The target is the cell division protein SepF, from the Terrabacteria group.

Target sequence: MFGKRKKQERKIGSAFDRLLNYTFKKDEDMNTQLLDLADIVINNRPLLANFEEIASIGEVNHAISFLSGVVYALDGSVYRLGDETRLFATGKAFEDGTLKKYIKDFGIDE

Starting nanobody, numbered sequentially along the chain: QVQLQESGGGLVQAGGSLRLSCAASGSTFSIDIAGWYRQAPGKQREFVAISVGGLNVYAGSVKGRFTISRDNAKNTVYLQMNSLEPEDTAVYYCNVAIKGDKYWGQGTQVTVSA

Modelled complex:
């Protein structure tokens, strides 16, 4: 449906190519944001979540625990990529190796 | 040792309802993550629903028809299945995480006739 085609052939649907970069919004309900993101993650789209706008450590911990539980239930993992940044992905999202390369290049050891 | 016992499966007509139960025994710790999965003949096991952190997440194919719930006092997880369709026919598995370890039930058959 899009009117513009990419110039080079890309593997549409690779986990890294499909990655969603999302910043949690302090002005929106946390659980509403979490449920919307869970719907994306369960379809094996990786989530790079940024928490820099959320002042409450309790809300951040709730969000991380919830999304961690979702990916854990789907044989996935969570990676810390910065103080306020986490990558969430299902086991199936890791299968093509593109996320592993991204994490190796930019991840925090541990 | 933690053991899971599913029950509540059976044969039901399309449009009908069933309630599955999954009772966990052998642990004094509460369930951290609760989930239901299903596997139809010749298919891979697929996610149905999970409950974690006070929120519930559903596969798109069952959203609005199925509801996961818990009774923490009984260490029991439920799946209420409404408006059942023949494509819901599968063996349903309970999966729970307790203190970071996953446990699976034996499975219960659900058959939905047209």
């Amino acid at each position: 449906m899009f009117g513009k085609r990419k110039k080079q052939e890309r593997k549409i649907g690779s986990a890294f190519d499909r990655l969603l970069n999302y910043t949690f919004k302090k002005d929106e309900d946390m659980n509403t944001q979490l449920l919307d993101l869970a719907d994306i993650v369960i379809n094996n789209r990786p989530l790079l979540a940024n928490f820099e706008e959320i002042a409450s450590i309790g809300e951040v911990n709730h969000a991380i625990s919830f999304l961690s539980g979702v990916v854990y239930a789907l044989d996935g993992s969570v990676y810390r990529l910065g103080d306020e940044t986490r990558l969430f992905a299902t086991g199936k999202a890791f299968e093509d190796g593109t996320l592993k390369k991204y994490i190796k290049d930019f991840g925090i050891d541990e | 040792q933690v053991q899971l016992q599913e029950s509540g499966g059976g044969l039901v007509q399309a449009g009908g309802s069933l309630r599955l139960s999954c009772a966990a025994s052998g642990s004094t710790f509460s369930i951290d993550i609760a989930g239901w999965y299903r596997q139809a003949p010749g298919k891979q096991r697929e996610f149905v629903a999970i409950s974690v952190g006070g929120l519930n997440v559903y596969a798109g194919s069952v959203k609005g028809r199925f509801t996961i719930s818990r009774d923490n006092a009984k260490n029991t997880v439920y799946l209420q299945m409404n408006s059942l369709e023949p494509e819901d026919t599968a063996v349903y598995y309970c999966n729970v995480a307790i203190k970071g370890d996953k446990y699976w039930g034996q499975g219960t058959q659900v058959t939905v006739s047209a």

Every structure and outcome here reflects how a computer model sees the interface, and none was measured at the bench.

## Round 1: position 99

Q: What does Lys99Gly, in the nanobody's CDR3, do?

A: Predicted affinity is essentially unchanged. Neither lysine nor glycine keeps in contact with SepF, and although the neighboring Gly100 loses its backbone hydrogen bond to target Tyr72, this seems to cost little. The starting sequence remains the working design.

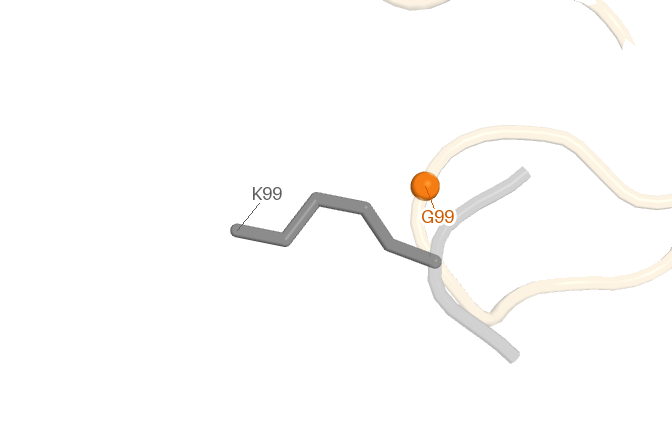
Lys99Gly, with no target residue close enough to draw; close-ups show old side chains in gray, new ones in orange and target residues in blue. The close-ups each come from a single predicted structure, whose polar contacts are dashed; some don't hold up in repeat predictions, and the text doesn't count them.

## Round 2: position 57

Q: How does Val57Phe in CDR2 fare?

A: The modelled interface deteriorates sharply, and the mutation is dropped. Valine nestles against target Ala38, Ile42 and Phe66, whereas the variant cannot be placed reliably on SepF. This hydrophobic patch probably lacks room for an aromatic ring.

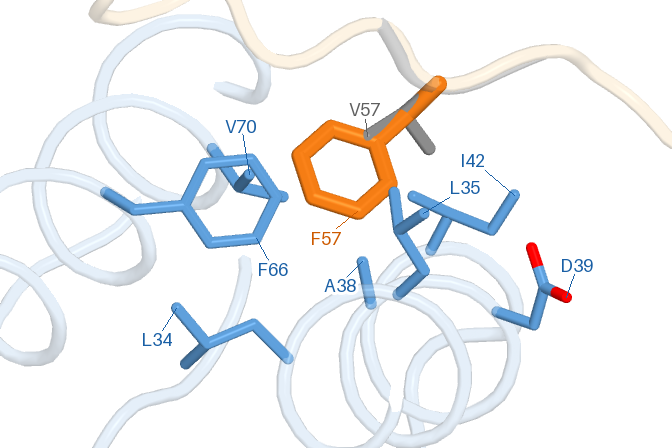
Val57Phe laid onto the earlier design's pose, near target Ala38, Ile42 and Phe66.

## Round 3: position 50

Q: And Ile50Phe, also in CDR2?

A: It is expected to hurt badly. Isoleucine rests against target Ala73, and with phenylalanine no dependable binding pose emerges. A helix surface with only a methyl group projecting may lie too close to admit a rigid ring. Ile50 stays.

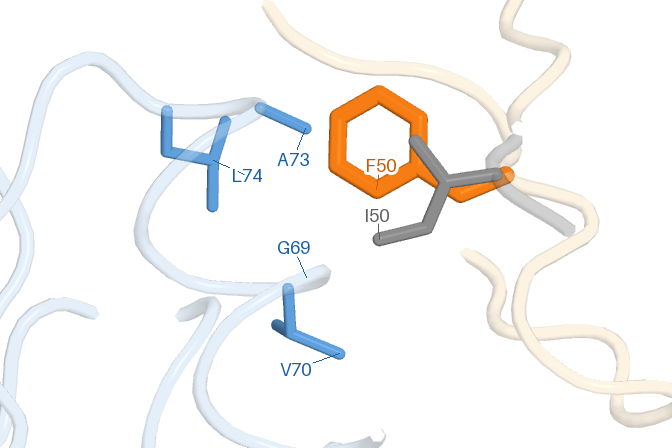
Ile50Phe beside target Gly69, Val70, Ala73 and Leu74.

## Round 4: positions 52, 55 and 56

Q: What comes of combining Val52Pro, Leu55Val and Asn56Arg in CDR2?

A: Predicted affinity falls steeply, and all three are discarded. In the working design, Val52 meets target Phe66 and Gly69, Leu55 spans target Asn31, Leu34, Leu35 and Phe66, and Asn56 grazes target Leu35. The variant's placement is uncertain. Proline could distort the loop and valine shortens its reach, but blame cannot be apportioned.

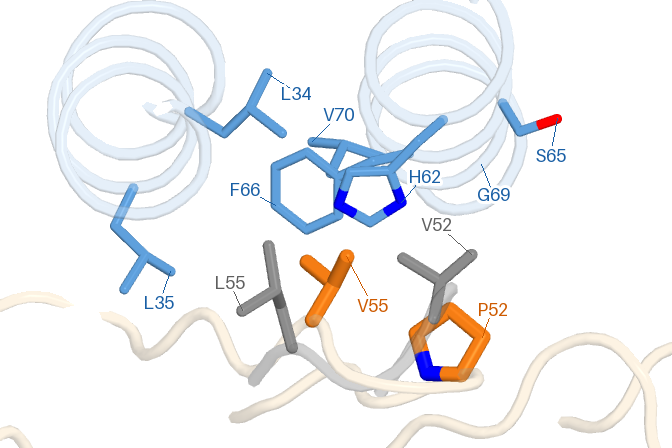
Leu55Val and Val52Pro laid onto the earlier design's pose, near target Leu34, Leu35, Phe66 and Gly69.

## Round 5: position 53

Q: What happens with Gly53Thr in CDR2?

A: Predicted affinity rises. Glycine only brushes target His62, while threonine settles against target Ser65 and Phe66. A small side chain apparently fills space that glycine leaves empty along this helix. The variant becomes the working design.

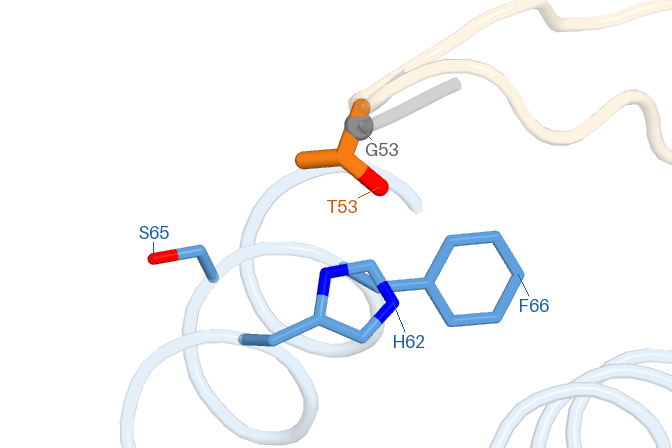
Gly53Thr beside target His62, Ser65 and Phe66.

## Round 6: positions 50, 52 and 57

Q: How do Ile50Phe, Val52Glu and Val57Thr behave together?

A: The set is computed to be strongly unfavorable and is not kept. The original CDR2 residues cover target Ala38, Ile42, Phe66, Ala73 and Leu74, and the variant has no trustworthy pose. Charge and polarity plausibly suit this greasy surface poorly, but Ile50Phe was already damaging alone, so we learn little about the other two.

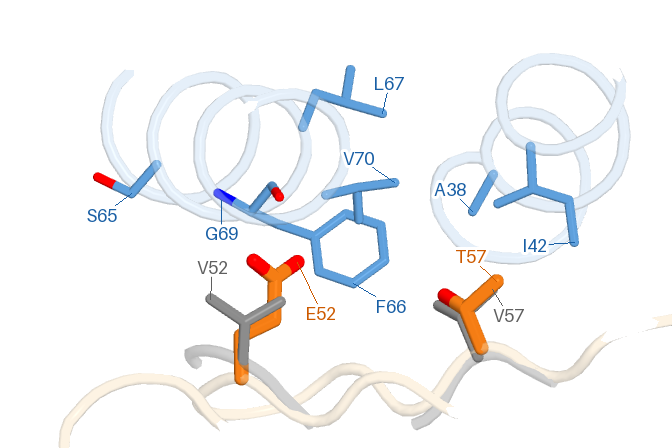
Val52Glu and Val57Thr laid onto the earlier design's pose, near target Ala38, Ile42, Phe66 and Gly69.

## Round 7: positions 53, 58 and 102

Q: What about Thr53Ser and Tyr58His in CDR2, with Lys102Met in CDR3?

A: Predicted affinity is much lower, so the working design stands. Thr53 contacts target Ser65 and Phe66, and Tyr58 skims target Asp39 and Ile42. Lys102 lies along target Tyr72, hydrogen-bonds to its backbone and forms a salt bridge with target Asp75. Methionine can make neither polar interaction, which makes it a suspect, though three mutations and an unresolved pose leave the cause open.

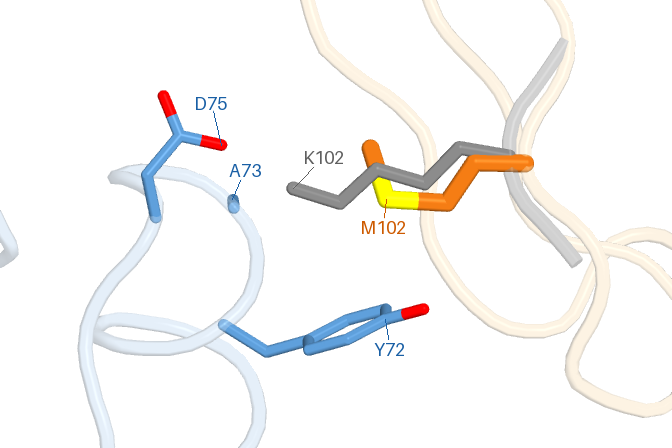
Lys102Met laid onto the earlier design's pose, near target Tyr72, Ala73 and Asp75.

## Round 8: positions 53, 99 and 101

Q: What if Thr53Ser comes with Lys99Gly and Asp101Glu in CDR3?

A: The modelled interface improves, and all three enter the working design. Serine keeps the contact with target Phe66 but gives up Ser65, while the nanobody's Val52 gains contact with target Gly69. Positions 99 and 101 have no lasting hold on SepF before or after, so any effect of theirs is probably indirect. No single mutation can take the credit.

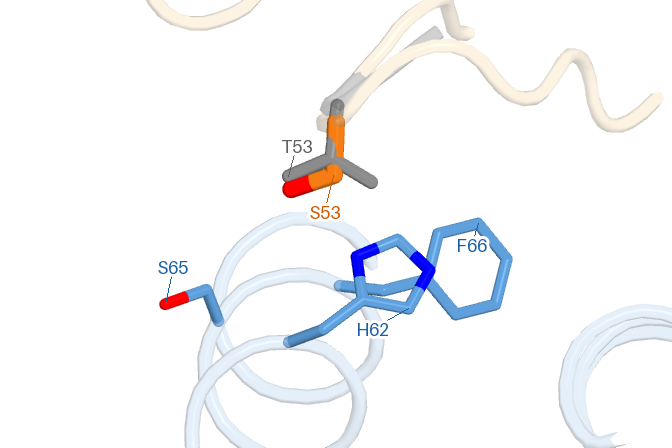
Thr53Ser beside target His62, Ser65 and Phe66.

## Round 9: position 33

Q: What does Ile33Glu in CDR1 do?

A: It is expected to hurt severely and is set aside. Isoleucine covers target Gly69 and Tyr72, while glutamate holds on to neither. The nanobody's Lys102 also loses its packing and hydrogen bond with Tyr72, and its Ile50 shifts from target Leu74 to Val70. A carboxylate likely prefers water to this nonpolar ledge.

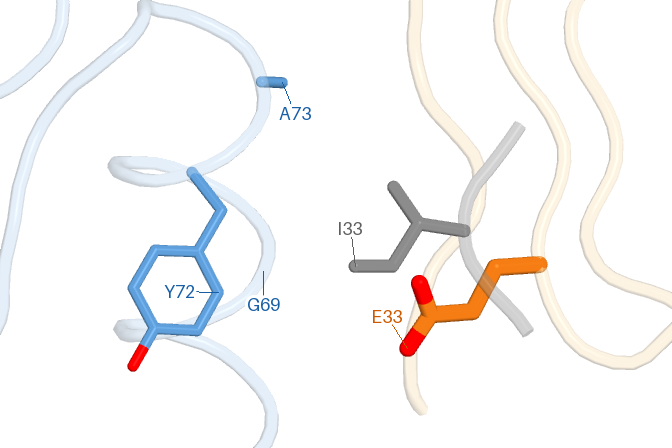
Ile33Glu beside target Gly69, Tyr72 and Ala73.

## Round 10: position 102

Q: How does Lys102Trp compare?

A: Predicted affinity drops a long way, so lysine stays. Tryptophan lies against target Tyr72 and Ala73 but forfeits the backbone hydrogen bond and the salt bridge to target Asp75. The nanobody's Ile33 also loses Tyr72, and its Ile50 loses target Leu74. Aromatic surface seems a poor substitute for a positive charge beside this acidic loop residue.

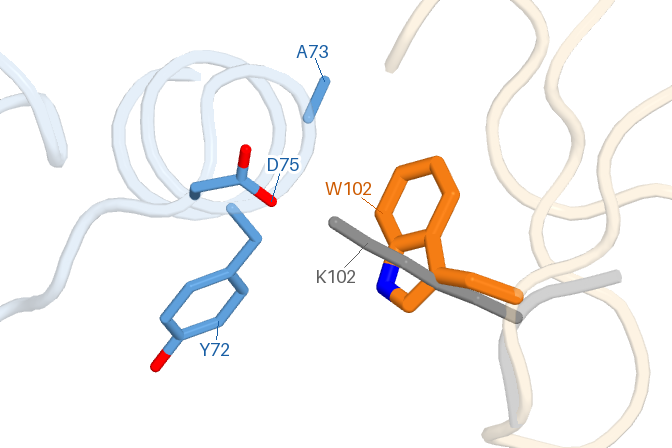
Lys102Trp beside target Tyr72, Ala73 and Asp75.

## Round 11: positions 52, 53 and 100

Q: What follows from Val52Thr, Ser53Thr and Gly100Asn?

A: The modelled interface deteriorates greatly, and none is retained. Beforehand, Val52 and Ser53 share target Phe66, Val52 reaches target Gly69, and Gly100 lightly touches target Tyr72. Afterward, the pose is too uncertain to read. Thr53 was favorable in round 5, so suspicion leans toward the hydroxyl at 52 or lost flexibility at 100.

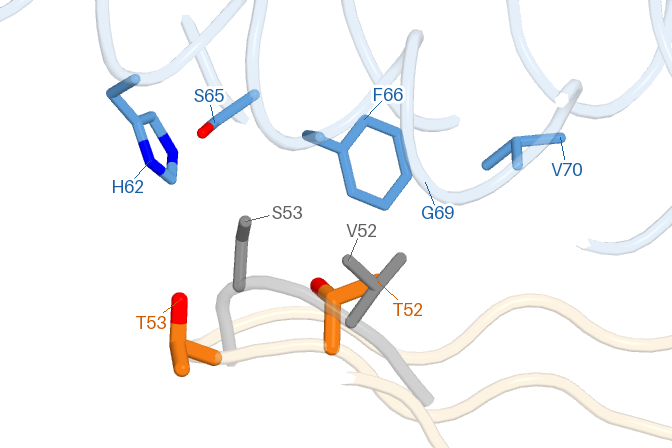
Val52Thr and Ser53Thr beside target His62, Ser65, Phe66 and Gly69.

## Round 12: position 56

Q: What is the effect of Asn56Ile in CDR2?

A: It is computed to be highly unfavorable, and asparagine stays. Both residues merely graze target Leu35, so local contacts do not explain the result. Elsewhere, the nanobody's Ile33 loses target Gly69 and Tyr72, its Ile50 trades target Leu74 for Val70, and its framework Tyr37 gains packing against target Ala73. An altered loop shape may be shifting the whole binder.

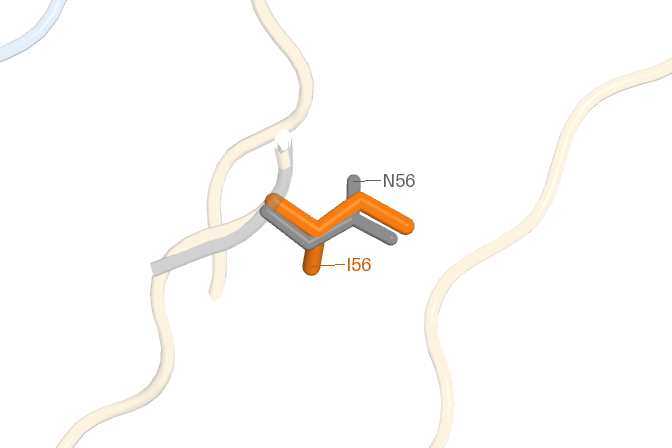
Asn56Ile, with no target residue close enough to draw.

## Round 13: position 55

Q: Where does Leu55Gly lead?

A: Predicted affinity is far lower, and the mutation is rejected. Leucine's contacts with target Asn31, Leu34, Leu35 and Phe66 shrink to a faint touch on Phe66. The nanobody's Ser53 and Val57 lose Phe66 too, suggesting that leucine anchors the loop between the two helical stretches.

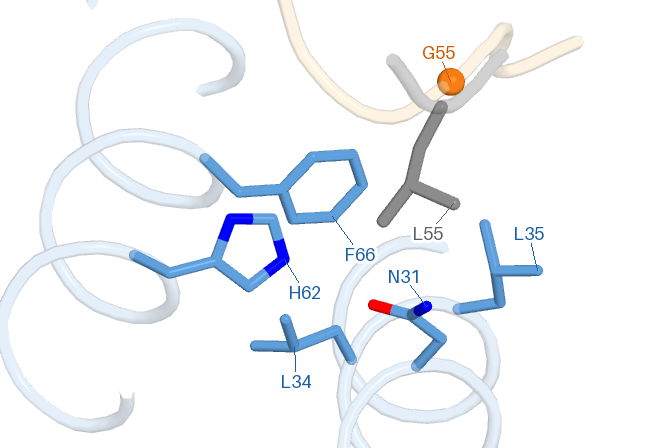
Leu55Gly beside target Asn31, Leu34, Leu35, His62 and Phe66.

## Round 14: position 55

Q: And Leu55Tyr at the same site?

A: Predicted affinity falls heavily, so Leu55 remains. Tyrosine keeps all of leucine's partners, adds target His62, and hydrogen-bonds to target Asn31 and His62. Those contacts do not account for the loss. The nanobody's Ile50 slips from target Leu74 to Val70, hinting that the larger ring displaces the binder.

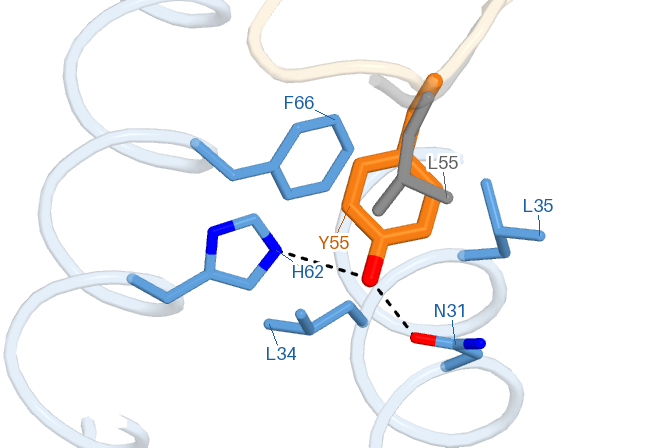
Leu55Tyr beside target Asn31, Leu34, Leu35, His62 and Phe66.

## Round 15: position 53

Q: How does Ser53Asn turn out?

A: It is expected to hurt, though less drastically, and serine stays. Asparagine exchanges packing against target Phe66 for a hydrogen bond to target Ser65, and the nanobody's Ile50 again moves from target Leu74 to Val70. Since water competes for such bonds, this one may not repay the lost packing.

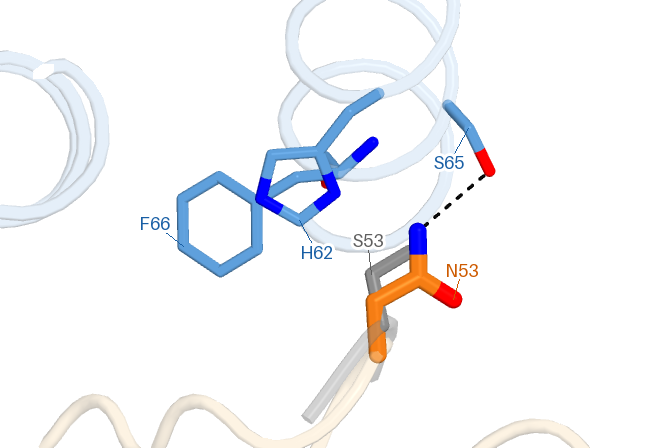
Ser53Asn beside target His62, Ser65 and Phe66.

## Round 16: positions 33, 50 and 53

Q: What do Ile33Val, Ile50Lys and Ser53Thr do as a group?

A: They are computed to be very unfavorable and are left behind. Ile33 had covered target Gly69 and Tyr72, Ile50 target Ala73 and Leu74, and Ser53 target Phe66. The variant finds no convincing placement. Burying lysine's charge against nonpolar residues is a plausible cause, though it is not tested alone.

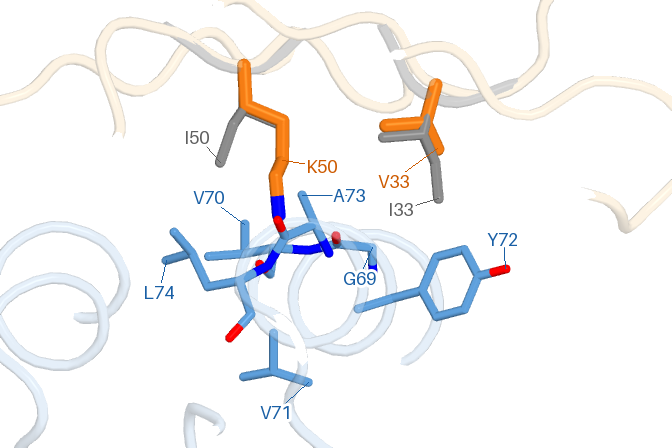
Ile50Lys and Ile33Val laid onto the earlier design's pose, near target Gly69, Tyr72, Ala73 and Leu74.

## Round 17: positions 33, 52 and 53

Q: What results from Ile33Leu, Val52Ile and Ser53Ala?

A: The modelled interface deteriorates markedly, and the working design is unchanged. Leu33 keeps target Tyr72, and Ile52 and Ala53 keep target Phe66, but positions 33 and 52 both lose target Gly69. The salt bridge to target Asp75 passes from the nanobody's Lys102 to its framework Arg45, and its Ile50 swaps target Leu74 for Val70. Even conservative mutations, taken together, seem to upset the fit.

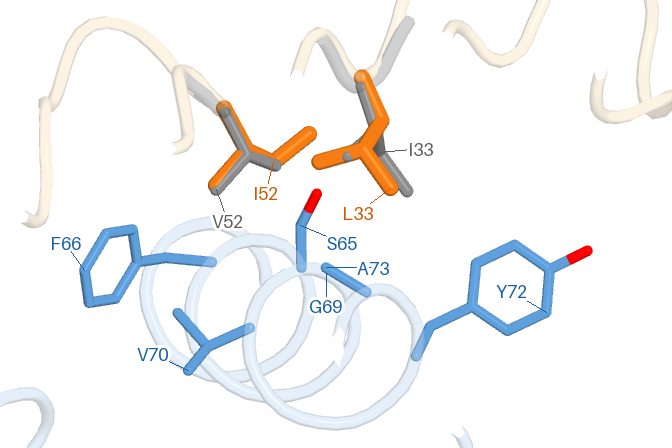
Val52Ile and Ile33Leu beside target Phe66, Gly69, Tyr72 and Ala73.

## What SepF asks of a binder

The best design comes from round 8 and differs from the start by Gly53Ser, Lys99Gly and Asp101Glu. Its predicted affinity is much higher than the starting nanobody's, and its modelled pose is confident.

Final sequence: QVQLQESGGGLVQAGGSLRLSCAASGSTFSIDIAGWYRQAPGKQREFVAISVSGLNVYAGSVKGRFTISRDNAKNTVYLQMNSLEPEDTAVYYCNVAIGGEKYWGQGTQVTVSA

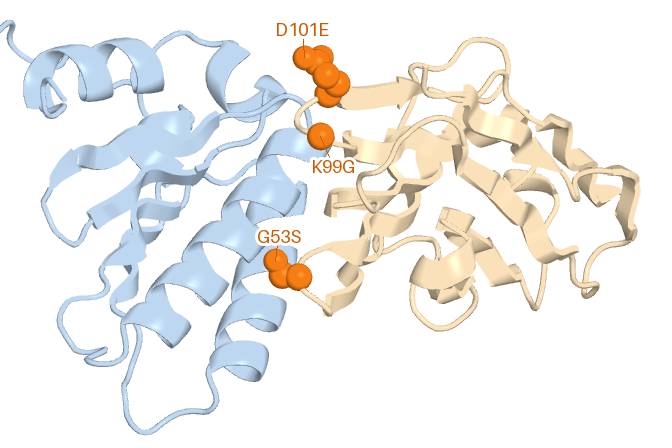
The final complex, with the target in pale blue, the binder in pale orange and side chains that differ from the start as orange spheres.

The predictions favor medium-sized aliphatic side chains against SepF's helices: Ile33 on target Gly69 and Tyr72, Ile50 on target Ala73 and Leu74, and Val52, Leu55 and Val57 around target Phe66. Position 53 does best with a small serine or threonine that also reaches Phe66.

Around this core, they favor Lys102, which engages target Tyr72 and Asp75. The framework contributes through residues never mutated here: Tyr37 hydrogen-bonds to the backbone of target Ala73, Phe47 rests on target Ile42 and Leu74, and Lys63 pairs with target Asp39.

The predictions disfavor aromatic rings at binder positions 50, 55, 57 and 102, glutamate at 33, glycine at 55 and isoleucine at 56. They also disfavor the added hydrogen bonds at 53 and 55, which come with disturbed hydrophobic packing.